Fitting an antibody Fv to a glyoxalase-family protein

A histidine closes one helix of this binding site, offering a ring to lean against and polar atoms for hydrogen bonding. Around it lie alanines, several acidic side chains and an arginine. The target is a bacterial protein of the glyoxalase/bleomycin resistance/extradiol dioxygenase family.

Target: MLHHVSFGVADIERSAAFYDAVLGALGYVRVWEDLRPNEPDQAVGYGLPGGGDKFTLKLRDERARSPGAGFHLAFAAPSRQAVSQFHQAALAHGGVDNGGPGLRAHYGPTYFAAFVIDPDGHHIEAVCKSER

Starting Fv: VH: EVQLVQSGAEVKKPGESLKISCKGSGYIFTIFKIGWVRQMPGKGLEWMGIILPGSGYTRYSPSFQGQVTISADKSISTAYLQWSSLKASDTAMYYCARAGPMLRGFDFWGQGTLVTVSS VL: DIVMTQSPDSLAVSLGERATINCKSSQSLPRRVGGIYYLAWYQQKPGQPPKLLIYWASTRASGVPDRFSGSGSGTDFTLTISSLQAEDVAVYYCQQYQSGIYTFGQGTKVEIK

Predicted complex (target, then binder):
């Protein structure tokens, strides 16, 4: 289905620290990085250990911003505990609360999710569809 | 209250292995990076590397890459600094320190572990 | 690699007087979103671990007395102790962060004159 997604970010150091923590809680890691101080084209890629990148941060100038109302990216979580840790990590690393960990029964009986806004204004979610 | 408690002082001979520890408490251990800092006798602070315990992500100072191993066991909230073969020049005080969430510096420090390597 | 150079290496100041410590980076530190610099200051008293004083070049850490202040931009940063107290005798370190790398200055020893 989706092969990969990239976000433009205003501060690659800030965003990488945020996503290290929140994606780390979901079992995703940096799989590559291109961080050269003061260079305009920097990037960090995330995915499963040993795999290719599925989510990438790309440094952009002041035009880097969320696409706006209605934009949303949900990350798969392996457990309900991972969803809760994603939310805690986001709040600790400069994210904004947008819905605490919990069941969202109108999406399904086991739909357990948390919602945050990242440092650049992107609306993101972690979701687990199992009872565990 | 955030605390980092390190293992006790070590006296070793050149060529021996060593693993020292840093146990974190009072915060969610897995979501904050832990750094290791060396201070040789009478000298300044040297950053050695950092780990994010939740993912195992590590970064080493170029001066220490390949010289030490940084690891963590998140089930017991403990980070480690490890040598496979100590040298006399490894004699120093070693600190662990938590990286503050957004400040890009170390907001809480362990008490230090003195490592003495002599023949 | 960025080198952080402090001056002076040591400083003797009378009680109640101003102490000024400089930290210079070999490369200009980037100005981050919000106008901040990733530059920190630490105090290390004899026999103790370092303690964070200042982060983002000018923000005091929690519990740090307001006699400590930080300033600067680009390559030149300053820690100021406006009225030196006896308990301020220590070695002070600056530290930069960039691209996952932390770099400390060599330290500045502050003593009572």
């Amino acid at each position: 289905m989706l092969h990969h997604v990239s976000f433009g970010v205003a501060d690659i150091e800030r965003s990488a620290a945020f996503y290290d923590a929140v994606l780390g809680a979901l079992g995703y890691v940096r799989v590559w990085e291109d961080l050269r101080p003061n260079e305009p084209d920097q990037a960090v890629g995330y995915g499963l250990p040993g795999g290719g990148d599925k989510f990438t941060l790309k440094l952009r100038d002041e035009r880097a911003r969320s696409p706006g109302a209605g934009f949303h990216l949900a990350f798969a979580a392996p457990s309900r505990q991972a969803v809760s840790q994603f939310h805690q990590a986001a709040l600790a690393h400069g994210g904004v609360d947008n819905g605490g960990p919990g069941l969202r029964a109108h999406y399904g009986p086991t739909y357990f999710a948390a919602f945050v806004i990242d440092p650049d204004g992107h609306h993101i979610e972690a979701v687990c569809k199992s009872e565990r | 209250e955030v605390q980092l408690v390190q293992s006790g002082a070590e006296v070793k001979k050149p060529g021996e292995s060593l693993k020292i520890s840093c146990k974190g408490s009072g915060y969610i251990f897995t979501i904050f990076k832990i750094g290791w800092v060396r201070q040789m006798p009478g000298k300044g602070l040297e950053w050695m590397g950092i780990i994010l315990p939740g993912s195992g992500y590590t970064r080493y100072s170029p001066s220490f890459q390949g010289q030490v191993t940084i690891s963590a066991d998140k089930s017991i909230s403990t980070a480690y600094l490890q040598w496979s073969s100590l040298k006399a020049s490894d004699t120093a005080m070693y600190y662990c320190a938590r990286a503050g969430p957004m400040l890009r510096g170390f907001d809480f420090w362990g008490q230090g572990t003195l490592v003495t390597v002599s023949s | 690699d960025i080198v952080m150079t402090q001056s002076p290496d040591s400083l003797a100041v009378s009680l109640g007087e101003r102490a000024t410590i400089n930290c210079k980076s070999s490369q200009s530190l980037p100005r981050r979103v919000g106008g901040i610099y990733y530059l920190a200051w630490y105090q290390q008293k004899p026999g103790q671990p370092p303690k964070l004083l200042i982060y983002w070049a000018s923000t005091r850490a929690s519990g740090v007395p307001d006699r400590f202040s930080g300033s600067g931009s680009g390559t030149d940063f300053t820690l100021t102790i406006s009225s030196l107290q006896a308990e301020d005798v220590a070695v002070y370190y600056c530290q930069q962060y960039q691209s996952g790398i932390y770099t400390f200055g060599q330290g500045t020893k502050v003593e009572i004159k």

Every structure here, and every gain, loss or tie, is a computational estimate rather than a measurement. Numbering runs sequentially along each chain, with no antibody scheme. Binder residues are marked VH or VL, and the starting Fv is the first running best.

Q: VH I31 rests against target Q88 and A89, and VH P101 against A92; both make backbone hydrogen bonds to target H93. Is VH I31->L / VH P101->I predicted to be harmful or helpful?

A: Very harmful, apparently. No reliable binding pose emerges. Reshaping both side chains may crowd the helix, though neither edit can be blamed alone.

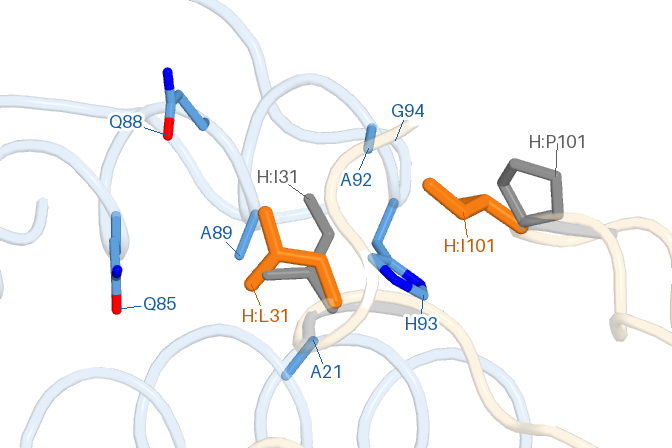
VH I31->L / VH P101->I laid onto the earlier pose near target Q88, A89, A92 and H93, with old side chains gray, new ones orange and target residues blue. Dashes in these pictures mark polar contacts in a single prediction; only those that persist from model to model count as bonds in the text.

Q: VH S55 grazes target G24, Y28 and V29, while VL S99 hydrogen-bonds to target E13. Rate the predicted effect of VH S55->D / VL S99->N: helps, hurts, or neutral?

A: Hurts badly, leaving the placement uncertain. Aspartate may resent its uncharged surroundings, or asparagine may miss serine's hydrogen-bond geometry.

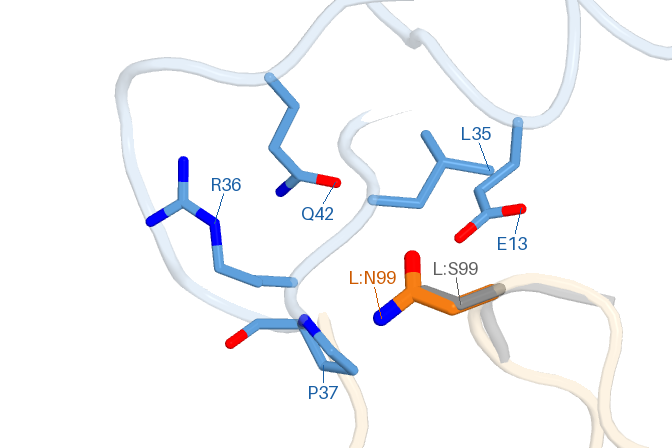
VL S99->N laid onto the earlier pose near target E13, L35 and P37.

Q: VH S55 skims that same patch, and VL Q98 lies against target P37. Is the VH S55->D / VL Q98->G variant expected to retain less affinity than the running best?

A: Yes, far less, with no dependable pose. The recurring aspartate is suspect, but glycine also removes the side chain facing the proline.

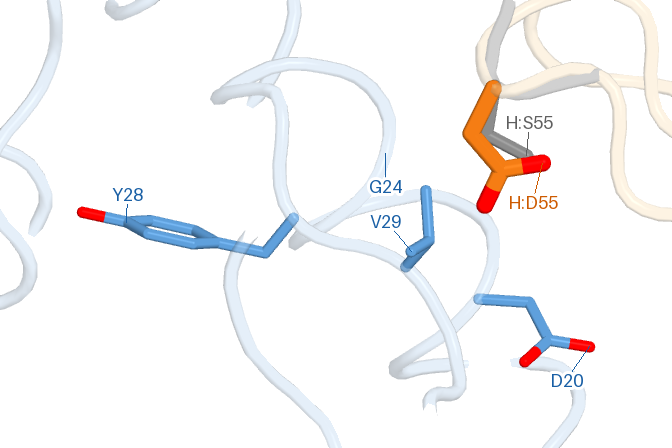
VH S55->D laid onto the earlier pose near target D20, G24, Y28 and V29.

Q: VH M102, in CDR-H3, covers target H93 and G94 at the helix end. Is VH M102->Y predicted to be harmful or helpful?

A: Very harmful, apparently. This edit alone makes the pose uncertain. Flexible methionine probably follows a contour that a rigid ring cannot.

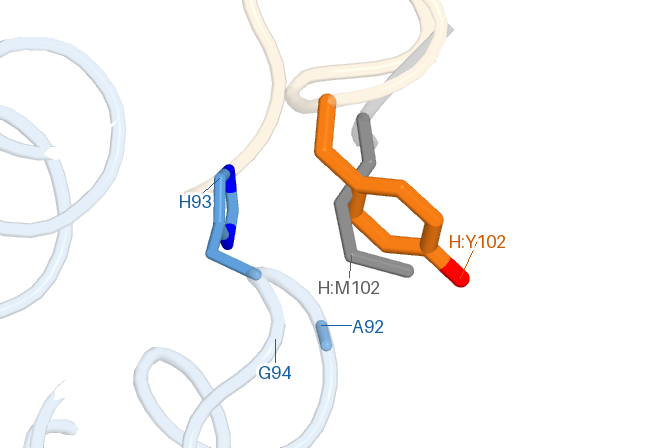
VH M102->Y near target A92, H93 and G94.

Q: VH I31 meets target Q88, A89 and H93, VH Y57 touches and hydrogen-bonds to target R30, and VL G100 brushes target E13. How does the prediction rate VH I31->L / VH Y57->R / VL G100->N?

A: It hurts severely, and no convincing complex forms. The new arginine could repel target R30, although this leucine has also appeared in an earlier loss.

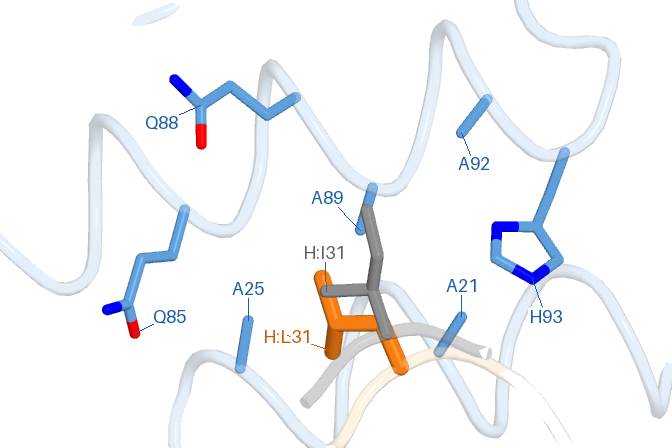
VH I31->L near target Q88, A89, A92 and H93.

Q: VH I31 and VH P101 sit along the helix carrying target H93, and VL Q98 meets target P37. Does the VH I31->V / VH P101->K / VL Q98->K variant retain less predicted affinity?

A: No, it holds more and becomes the running best. Valine keeps target A89 and the backbone bond to H93, while the lysines touch target A92 and P37 respectively. VH K33 settles against target D20 and VH L103 against E13 and A17, though VL V33 leaves A10. The Fv may be seating better, but credit belongs to the combination.

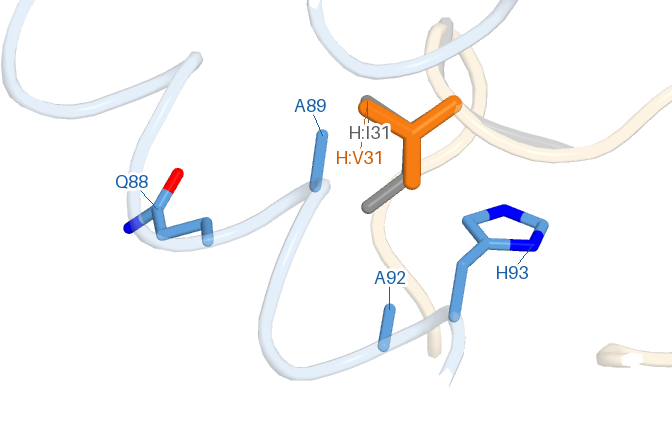
VH I31->V near target Q88, A89, A92 and H93.

Q: VH V31 contacts target A89 and H93. VH R59 forms a salt bridge with target E33, close to the like-charged R30. Is VH V31->Q / VH R59->D computed to be harmful or helpful?

A: Very harmful, apparently, with no trustworthy pose. Aspartate would turn attraction to target E33 into repulsion, and glutamine may be too long for the helix face.

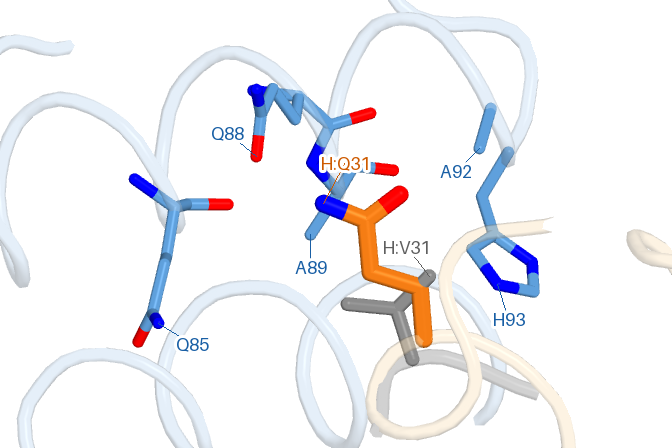
VH V31->Q laid onto the earlier pose near target Q88, A89, A92 and H93.

Q: VH K33 touches target D20 and forms a salt bridge with it, also close to target R30. Rate the predicted effect of VH K33->N: helps, hurts, or neutral?

A: About neutral, so lysine stays. Asparagine makes no lasting contact. Perhaps repulsion from target R30 cancels much of what the salt bridge earns.

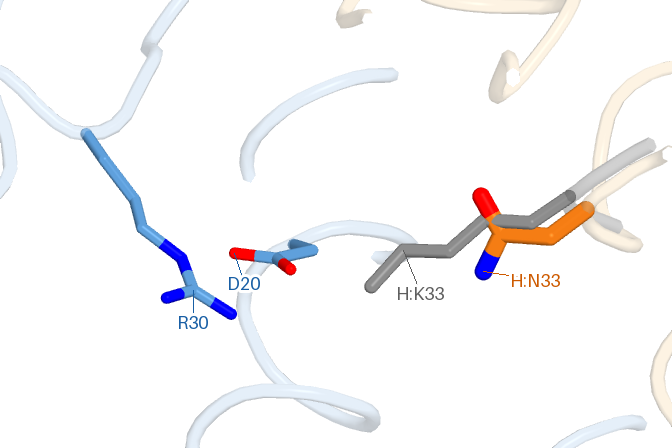
VH K33->N near target D20 and R30.

Q: VH L103 lies against target E13 and A17. Is the VH L103->H variant expected to retain less affinity?

A: Yes, far less, and its position becomes uncertain. A polar ring probably fits poorly against alanine and the carbon stem of glutamate.

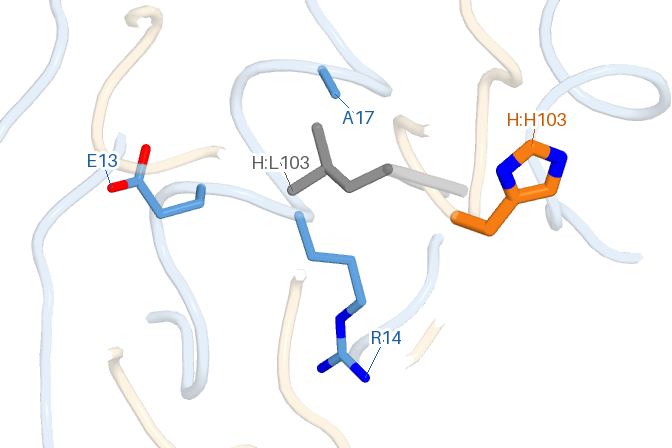
VH L103->H laid onto the earlier pose near target E13, R14 and A17.

Q: VH K33 still pairs with target D20, and VH K101 leans on target A92. Is VH K33->Y / VH K101->G predicted to be harmful or helpful?

A: Helpful, apparently, and both edits carry forward. Tyrosine lies against target D20 and hydrogen-bonds to it, while glycine only skims A92 and H93. Holding the acid without a positive charge near target R30 plausibly helps, though glycine may contribute too.

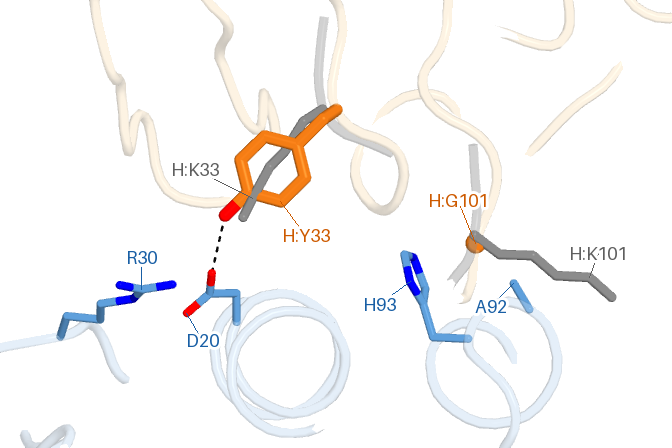
VH K33->Y / VH K101->G near target D20, R30, A92 and H93.

Q: VH Y33 hydrogen-bonds to target D20, VH G54 grazes target G24, and VH S55 now touches target V29. How does the prediction rate VH Y33->W / VH G54->K / VH S55->I?

A: It hurts greatly. Lysine reaches target G24 and A25, and isoleucine G24 and V29. Tryptophan still touches target D20 but loses the hydrogen bond, and VH Y57 loses its bond to R30. The added bulk may disturb the polar pairings.

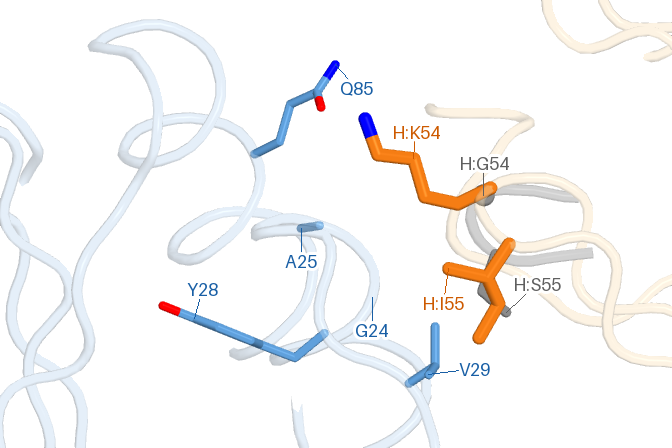
VH G54->K / VH S55->I near target G24, A25, Y28 and V29.

Q: VL K98, in CDR-L3, rests on target P37. Does the VL K98->Q variant retain less predicted affinity?

A: No, it holds more, so the original glutamine returns to the running best. It also touches target P37. VL S99 gains target L35, while VL R32 loses a salt bridge to E13. The contacts do not clearly explain the gain, but lysine seems to have been a passenger earlier.

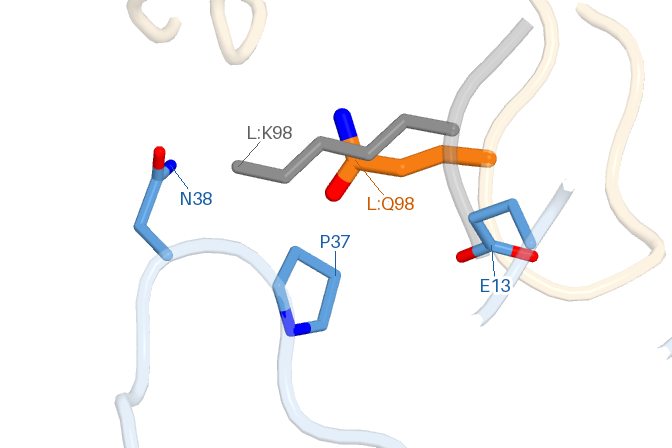
VL K98->Q near target E13, P37 and N38.

Q: VH G101 skims target A92 and H93, VL V33 touches target A10, and VL S99 bonds to target E13 and touches L35. Is VH G101->F / VL V33->I / VL S99->K computed to be harmful or helpful?

A: Harmful, apparently. Phenylalanine covers target A92, H93 and G94, while VH M102 shifts from H93 and G94 to R14. Isoleucine keeps target A10. Lysine reaches target P37 and bonds to the L35 backbone, but drops serine's side-chain bond to E13. Displacing the methionine or losing that bond could be the cost.

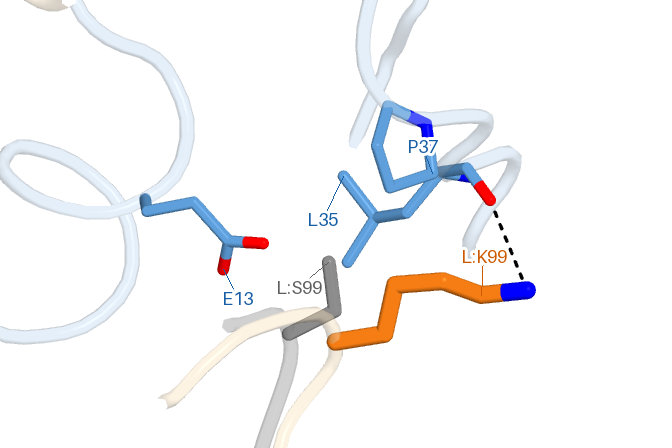
VL S99->K near target E13, L35 and P37.

Q: VH F32, in CDR-H1, lies against target A92 and H93. Rate the predicted effect of VH F32->L: helps, hurts, or neutral?

A: Helps, giving a new running best. Leucine keeps target H93, VH V31 gains Q88 and A92, and VH L52 gains A21, although VH Y57 loses a hydrogen bond to E33. A trimmer hydrophobic side chain probably lets its neighbours settle closer.

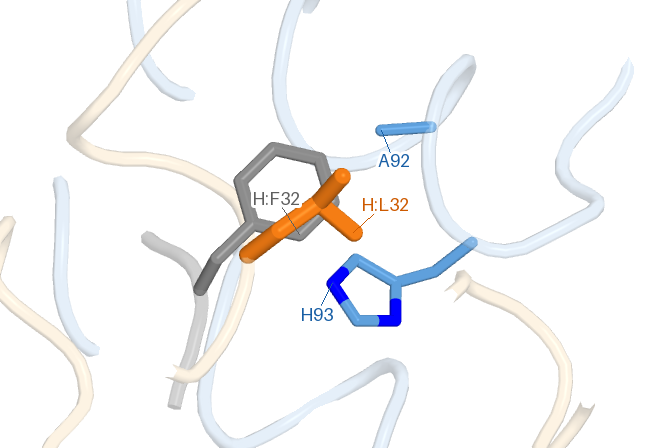
VH F32->L near target A92 and H93.

Q: VH Y57 rests against target R30. Is the VH Y57->N variant expected to retain less affinity?

A: No, it retains about the same, and tyrosine stays. Asparagine merely brushes target D20, while VL R32 gains contact with D11. The ring's contact with arginine seems dispensable.

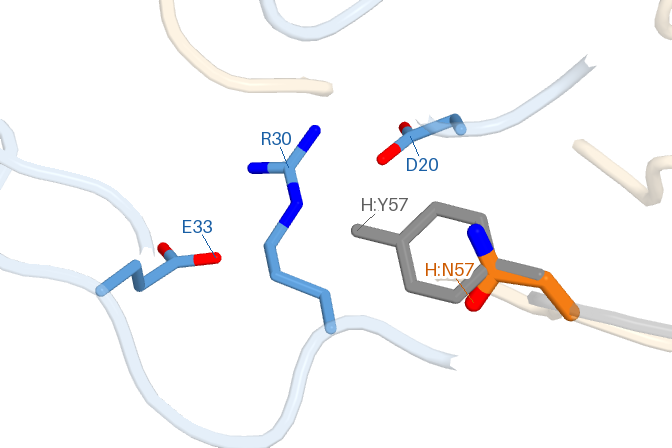
VH Y57->N near target D20, R30 and E33.

Q: VH L32 touches target H93, VH Y33 bonds to target D20, and VL P30 meets target N38. Is VH L32->Y / VH Y33->F / VL P30->G predicted to be harmful or helpful?

A: Harmful, apparently. The new tyrosine moves to target A92, and phenylalanine touches D20 without a hydrogen bond. Glycine's backbone bonds to target N38, and VL gains contacts at E13 and P37. However, VH V31 and VH L52 lose their recent gains. Both the restored ring and the missing hydroxyl could be responsible.

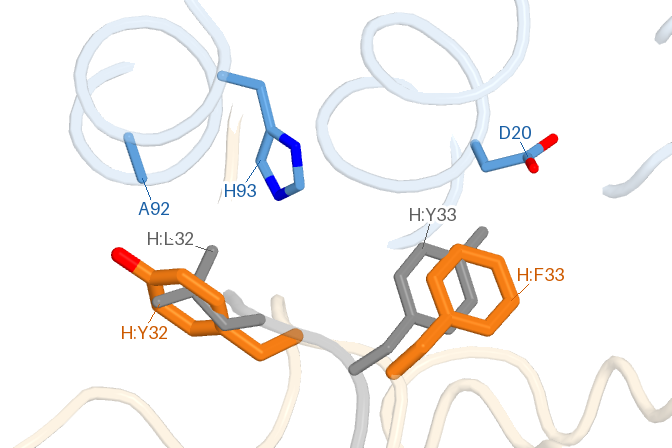
VH L32->Y / VH Y33->F near target D20, A92 and H93.

Q: VH L32 rests on target H93, and VL L29 grazes target N38. How does the prediction rate VH L32->G / VL L29->G?

A: It hurts greatly. VH G32 has no lasting contact, and VH Y33 picks up target H93 and the A17 backbone. VL G29 still grazes target N38, but VL P30 loses it. The glycines may leave gaps and loosen both loops.

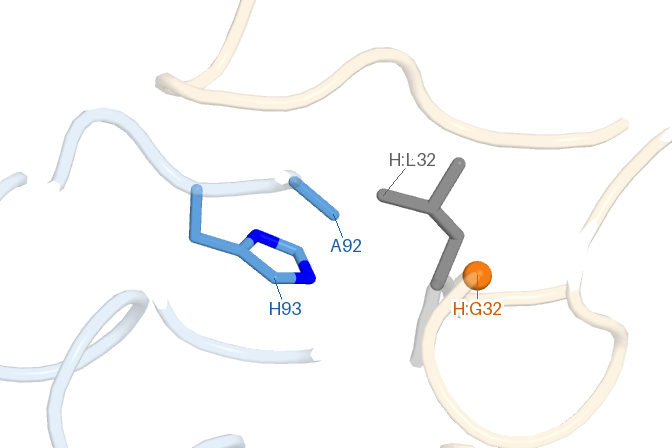
VH L32->G near target A92 and H93.

The best design overall is the variant that introduces VH F32->L. It carries VH I31->V / VH F32->L / VH K33->Y / VH P101->G with VL unchanged, and is predicted to bind far better than the start, in a confidently modelled interface.

Final Fv: VH: EVQLVQSGAEVKKPGESLKISCKGSGYIFTVLYIGWVRQMPGKGLEWMGIILPGSGYTRYSPSFQGQVTISADKSISTAYLQWSSLKASDTAMYYCARAGGMLRGFDFWGQGTLVTVSS VL: DIVMTQSPDSLAVSLGERATINCKSSQSLPRRVGGIYYLAWYQQKPGQPPKLLIYWASTRASGVPDRFSGSGSGTDFTLTISSLQAEDVAVYYCQQYQSGIYTFGQGTKVEIK

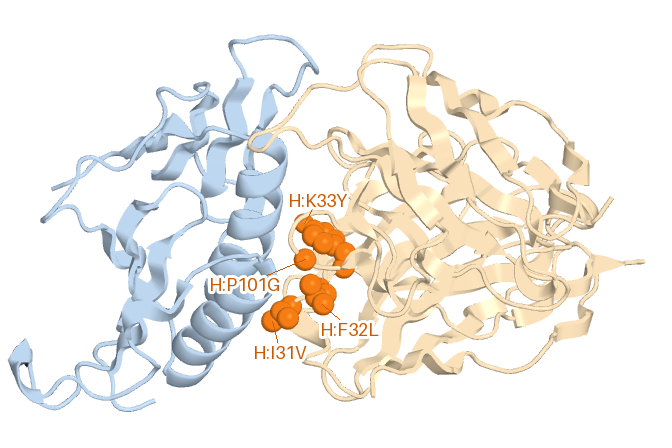
The final complex, with the target pale blue, the binder pale orange and side chains that differ from the start as orange spheres.

Along the target helix from Q88 to H93, the predictions favor modest hydrophobic side chains: valine at VH 31, with its backbone bond to H93, leucine at VH 32, and flexible methionine at VH 102, with glycine leaving room at VH 101. They favor tyrosine at VH 33 for target D20 and leucine at VH 103 beside target E13. The best model also pairs VH R59 with target E33, VL R32 and Y38 with D11, and VL S99 with E13, and prefers glutamine to lysine at VL 98 against P37. VH 57 tolerates asparagine.

The clearest things to avoid are tyrosine at VH 102 and histidine at VH 103, each a large predicted loss alone. Aspartate at VH 55 or 59, leucine or glutamine at VH 31, glycine at VH 32 and extra bulk at VH 54 and 55 also look unfavorable, though these appear only in combinations.